# Reading a minibinder interface on a MarR-type protein

The target is an HTH marR-type domain-containing protein from Actinomycetes: MTNTPADEAPRWLDEEERRAWLGLVGIMRRLEQALDTQLRGEGLTHFEYGVMAALSESPQRELRMSALAAYAEGSLSRLSQVVARLERKGYVHRRPDPADGRYTLATLTDEGYAKIVSAAPGHVAEVRRLVFDPLTKAQVRQLGHIGQRILHTIAPDHGDGVHRTDPSR

The starting design is an 87-residue minibinder: MARAYEKPLQRRFPGLTPSERRKGALFAKRFLEYAERERAKGASSEELRRLFRWGLREVLKSPSEEEVERIDLDELIRELERERRRQ

The site of interest is the target's helical stretch from D110 to G122, together with G41 and E42 on another helix and Y91 in a loop. Nothing here comes from an experiment: structures and binding outcomes alike are computed. Each design is made from the running best and compared with it. At first that is the starting design, which the model cannot place on the target with confidence.

## Design 1

Q: Binder L26, in helix 2, has no dependable contacts to begin with. What does L26V do?

A: The design ranks lower and is set aside. Valine is shorter and less comfortable in a helix than leucine, but with the pose still uncertain, no contact explains the result.

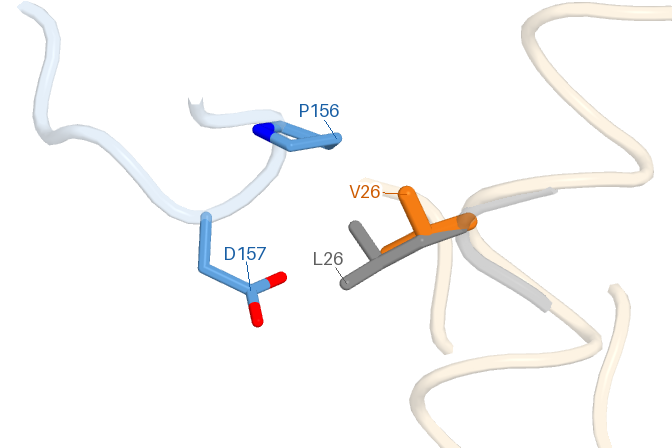
L26V near target P156 and D157, with the old binder laid onto the new pose, the old side chain gray, the new one orange and target residues blue. The close-ups each come from a single predicted structure, whose polar contacts are dashed; the description keeps to bonds found in a majority of the models.

## Design 2

Q: Binder Y34, also in helix 2, has no established partner either. How does the larger ring of Y34W fare?

A: It ranks worse, so tyrosine stays. Tryptophan offers more surface to bury, yet the binder still finds no reliable position.

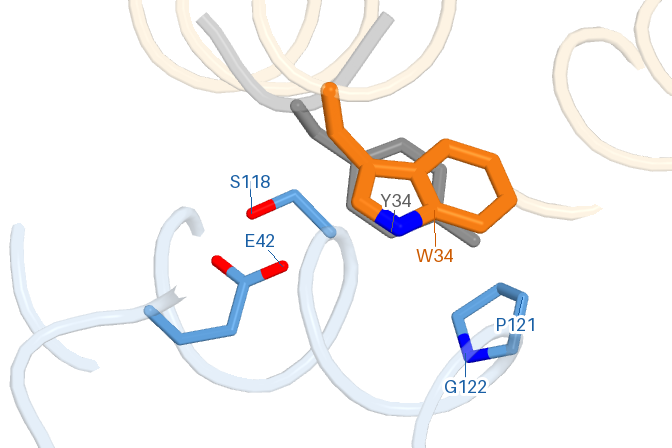
Y34W with target E42, S118, P121 and G122.

## Design 3

Q: L26R puts a long, positive side chain in place of the same unplaced leucine. What follows?

A: This design ranks lower, and L26 is retained. Arginine can form salt bridges, but no trustworthy pose emerges in which to look for one.

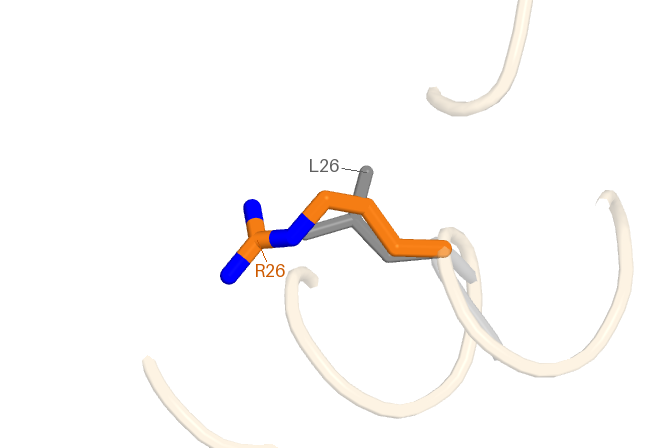
L26R, with the old binder laid onto the new pose and no target residue close enough to draw.

## Design 4

Q: F31L trades a helix 2 ring, with no known target contacts, for an aliphatic side chain. Does it matter?

A: The design ranks worse and is dropped. Its placement remains uncertain, so the cause is unclear.

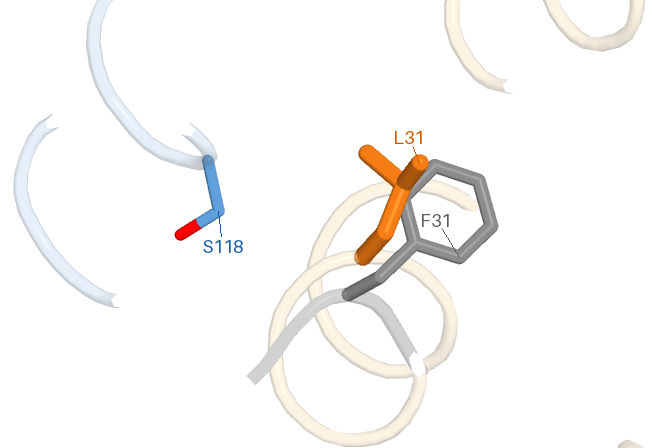
F31L with target S118.

## Design 5

Q: Binder R30, in helix 2, likewise lacks a defined partner. What happens when R30F replaces its charge with a ring?

A: The modelled interface improves greatly, and this becomes the running best. The binder now has a credible pose, with F30 resting against target E111, A114 and K115. Alanine's small side chain probably leaves room for the ring, while the carbon stems of glutamate and lysine supply a nonpolar rim. Charged residues can thus form part of a packing site.

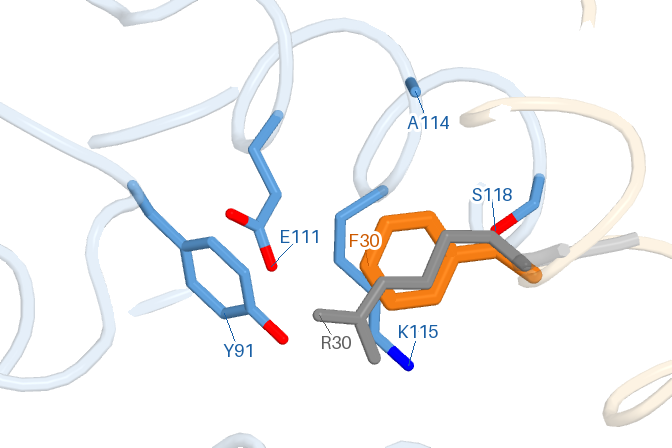
R30F with target Y91, E111, A114, K115 and S118.

## Design 6

Q: Binder R50, in helix 3, makes no consistent contact with the target. What comes of reversing its charge with R50E?

A: The design ranks about level, and R50 stays. Glutamate does not engage the target either, which probably explains the indifference.

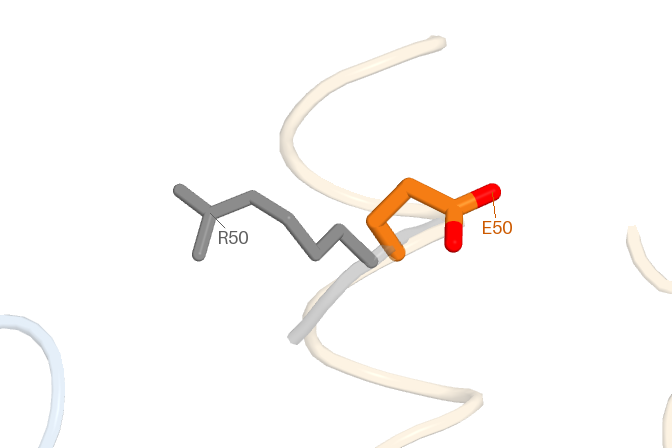
R50E, with no target residue close enough to draw.

## Design 7

Q: Binder K23, in helix 2, lies against target D110. How does K23F compare?

A: The modelled interface deteriorates sharply, and the substitution is discarded. F23 touches target D110 and Y113, but binder V59 loses its contact with Y113. The rigid ring may crowd this spot, gaining a contact at another residue's expense.

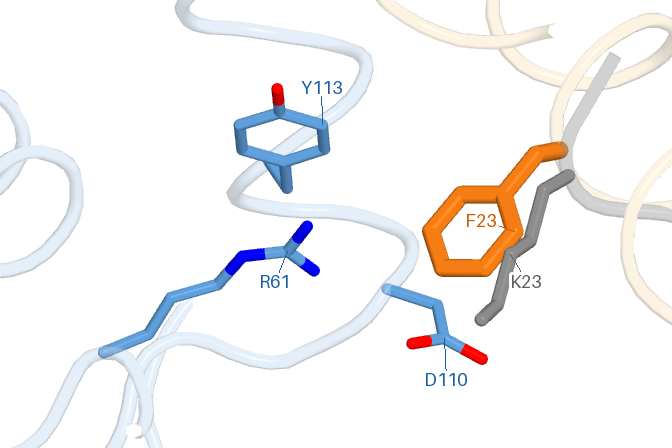
K23F with target R61, D110 and Y113.

## Design 8

Q: Binder F30 sits against target E111, A114 and K115. What does the added hydroxyl of F30Y change?

A: The ranking is essentially unchanged, so F30 remains. Tyrosine keeps the same packing and adds a hydrogen bond to E111. That bond may only repay the cost of taking both groups away from water, leaving the ring as what counts.

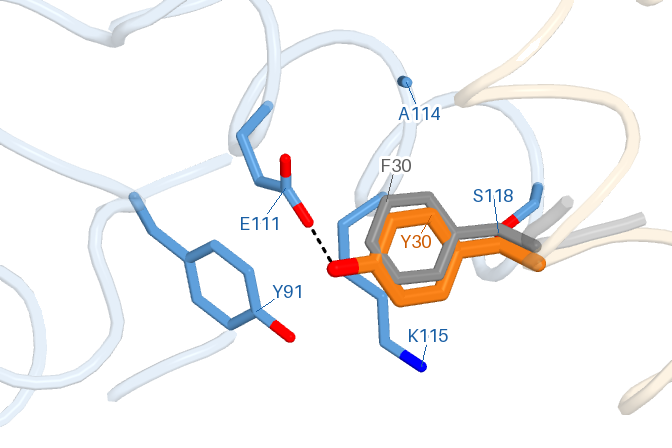
F30Y with target Y91, E111, A114, K115 and S118.

## Design 9

Q: K23L gives the binder a branched, nonpolar side chain where lysine meets target D110. What is the result?

A: It ranks higher and joins R30F in the running best. L23 keeps the D110 contact and also reaches target Y113 and A114. Since phenylalanine did much worse than lysine, the gain probably depends on leucine's size and shape as well as its hydrophobicity.

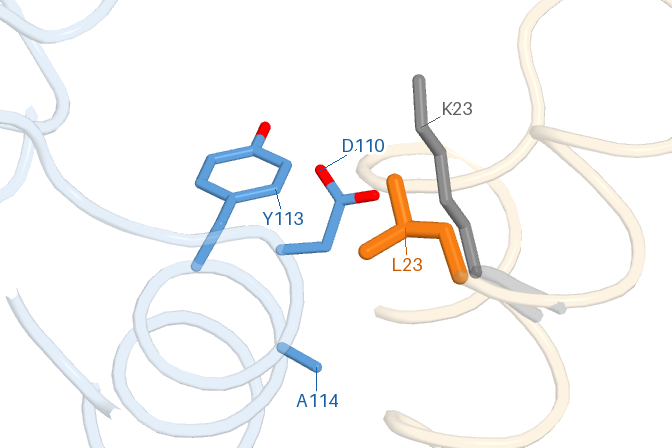
K23L with target D110, Y113 and A114.

## Design 10

Q: Binder F30 now touches target Y91 as well as E111, A114 and K115. With L23 in place, how does the reversion F30R fare?

A: It ranks far lower and is rejected. R30 forms a salt bridge with E111, but binder K29 loses its own bridge to that residue. The arginine also brings positive charge close to K115 and no longer packs against Y91 or A114. One ion pair has apparently just replaced another, at the cost of packing and some repulsion.

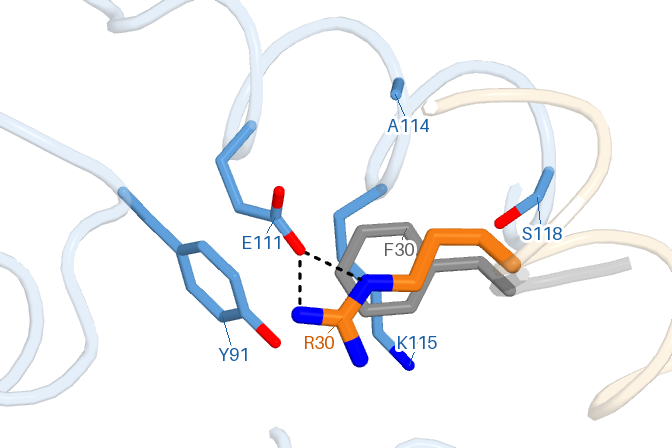
F30R with target Y91, E111, A114, K115 and S118.

## Design 11

Q: F30L offers a nonpolar side chain without a ring to the patch of target Y91, E111, A114 and K115. Is that equivalent?

A: The modelled interface deteriorates, and F30 is kept. L30 touches A114, K115 and S118 but misses Y91 and E111. Binder K29 loses its salt bridge to E111, and binder R37 loses both its packing and its hydrogen bond at target G41. These wider losses suggest that the ring helps seat the whole helix.

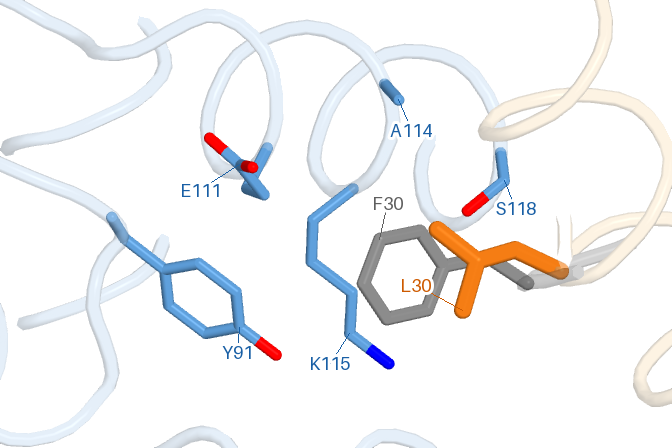
F30L with target Y91, E111, A114, K115 and S118.

## Design 12

Q: Binder L51, in helix 3, leans on target P121. What does introducing a charge with L51K do?

A: The design ranks better and becomes the running best, now carrying K23L/R30F/L51K. K51 still touches P121, and binder W54 gains a contact with target A120. Lysine's stem may preserve the packing while its charged tip faces water, letting W54 settle closer. No new salt bridge accounts for the gain.

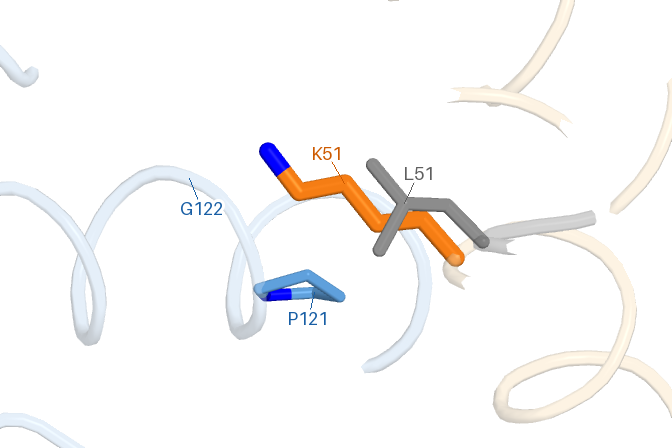
L51K with target P121 and G122.

## Design 13

Q: In this running best, binder F30 rests on target A114 and K115. How does the flexible side chain of F30M compare?

A: It ranks lower and is not carried forward. M30 touches both residues and E111 too, so the contacts alone do not explain the drop. A flexible chain may simply cover this surface less well than a flat ring.

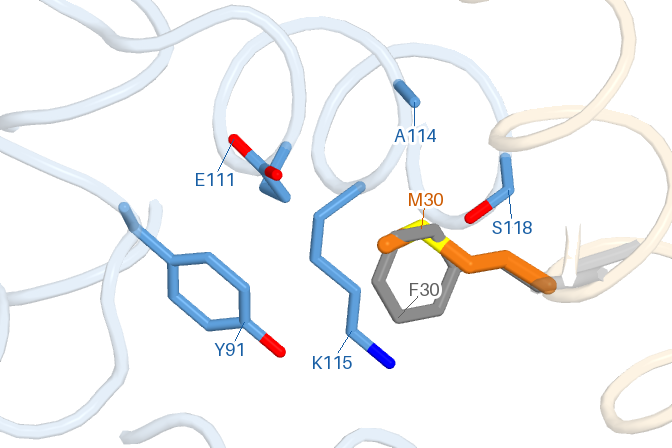
F30M with target Y91, E111, A114, K115 and S118.

## Design 14

Q: F30I replaces the ring on target A114 and K115 with a side chain that branches near the backbone. What follows?

A: The modelled interface deteriorates markedly, so F30 stays. I30 keeps both contacts, but binder R22 loses its salt bridge to target D110, and binder L23 leaves A114. Binder Y34 moves from target G122 to E42, while binder E38 comes near the like charge of E42. Isoleucine's shape probably shifts helix 2 into a poorer position.

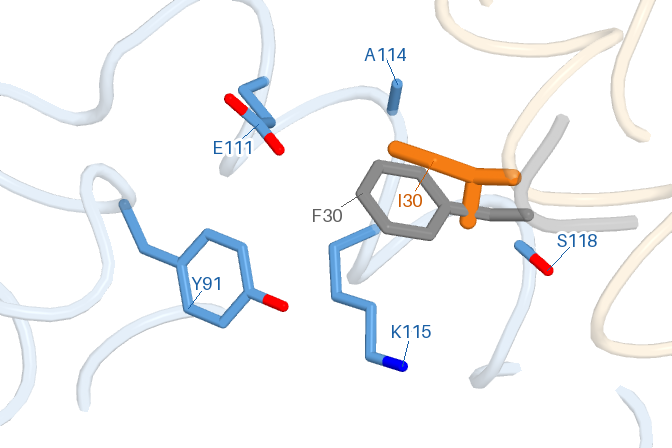
F30I with target Y91, E111, A114, K115 and S118.

## Design 15

Q: Binder L23 touches target D110, Y113 and A114. What happens when L23K restores the original lysine?

A: The design ranks far worse, and leucine is retained. K23 keeps only the D110 contact and sits near the positive target R61. Lost packing and charge repulsion are the likely costs.

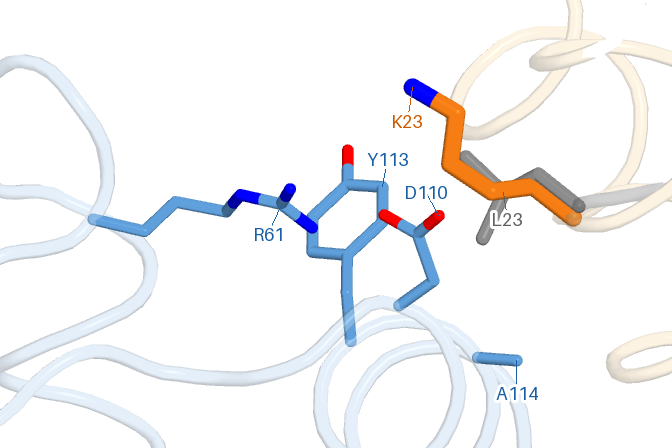
L23K with target R61, D110, Y113 and A114.

## Design 16

Q: F30T puts a small, polar residue where the binder's ring meets target A114 and K115. How does it rank?

A: Lower, and the running best stands. T30 touches the same residues, but binder L23 loses target A114 and binder R37 stops packing against target G41. As with isoleucine, binder Y34 swaps G122 for E42, and binder E38 approaches E42. Both replacements branch near the backbone and may disturb the helix similarly, though the contacts do not show why threonine costs less.

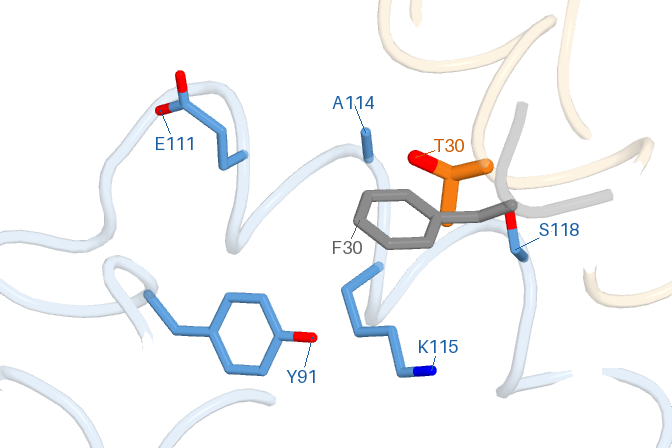
F30T with target Y91, E111, A114, K115 and S118.

## Design 17

Q: Binder W54, in helix 3, covers target V117, A120 and P121. What does removing its side chain with W54G do?

A: The modelled interface deteriorates, and tryptophan stays. G54 makes no lasting target contact, and a hydrogen bond gained between binder E58 and target Y113 does not compensate. Glycine likely leaves the nonpolar patch uncovered and may also loosen the helix.

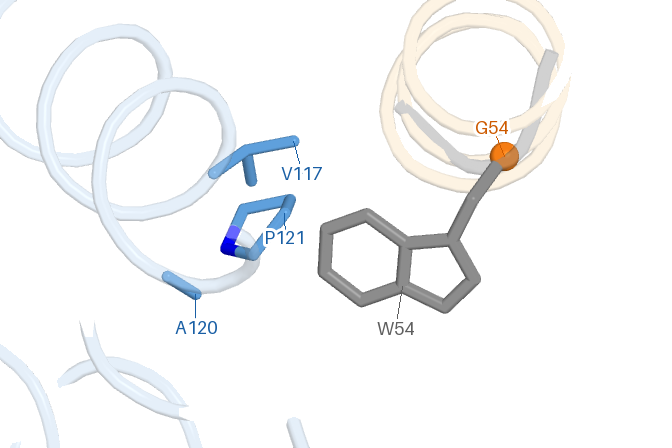
W54G with target V117, A120 and P121.

## What this target wants

The overall best is design 12, with K23L/R30F/L51K: MARAYEKPLQRRFPGLTPSERRLGALFAKFFLEYAERERAKGASSEELRRKFRWGLREVLKSPSEEEVERIDLDELIRELERERRRQ

It ranks far higher than the starting design, and its predicted interface is confident.

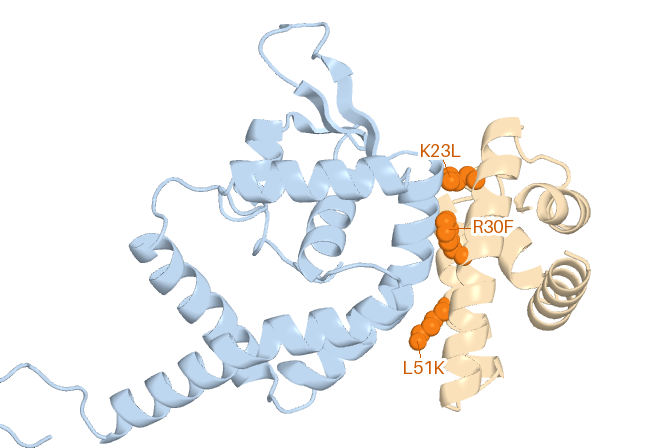
The whole final complex, with the target pale blue, the binder pale orange and the side chains that differ from the start as orange spheres.

The predictions favor binder helices 2 and 3 packed along the target's D110 to G122 stretch. Position 30 wants an aromatic ring over target A114 and K115, with phenylalanine and tyrosine about equal. Position 23 favors leucine against target D110, Y113 and A114. Tryptophan at 54 suits the patch of target V117, A120 and P121, while lysine ranks above leucine at 51, beside P121.

Other binder residues complete the modelled interface, though their individual contributions are not established. L26 lies against target D110 and E111, F27 against V117 and S118, Y34 against G122, and V59 against Y113 and V117. Binder E58 touches V117 and hydrogen-bonds through its backbone to Y113. Binder R22 forms a salt bridge with D110. Binder R37 pairs with E42 and hydrogen-bonds to the backbone of G41, despite lying near the like charge of K115.

The predictions argue against arginine, leucine, methionine, threonine or isoleucine at 30, phenylalanine or lysine at 23, and glycine at 54. At this site they favor well-fitting packing that preserves neighboring contacts over an extra hydrogen bond or salt bridge.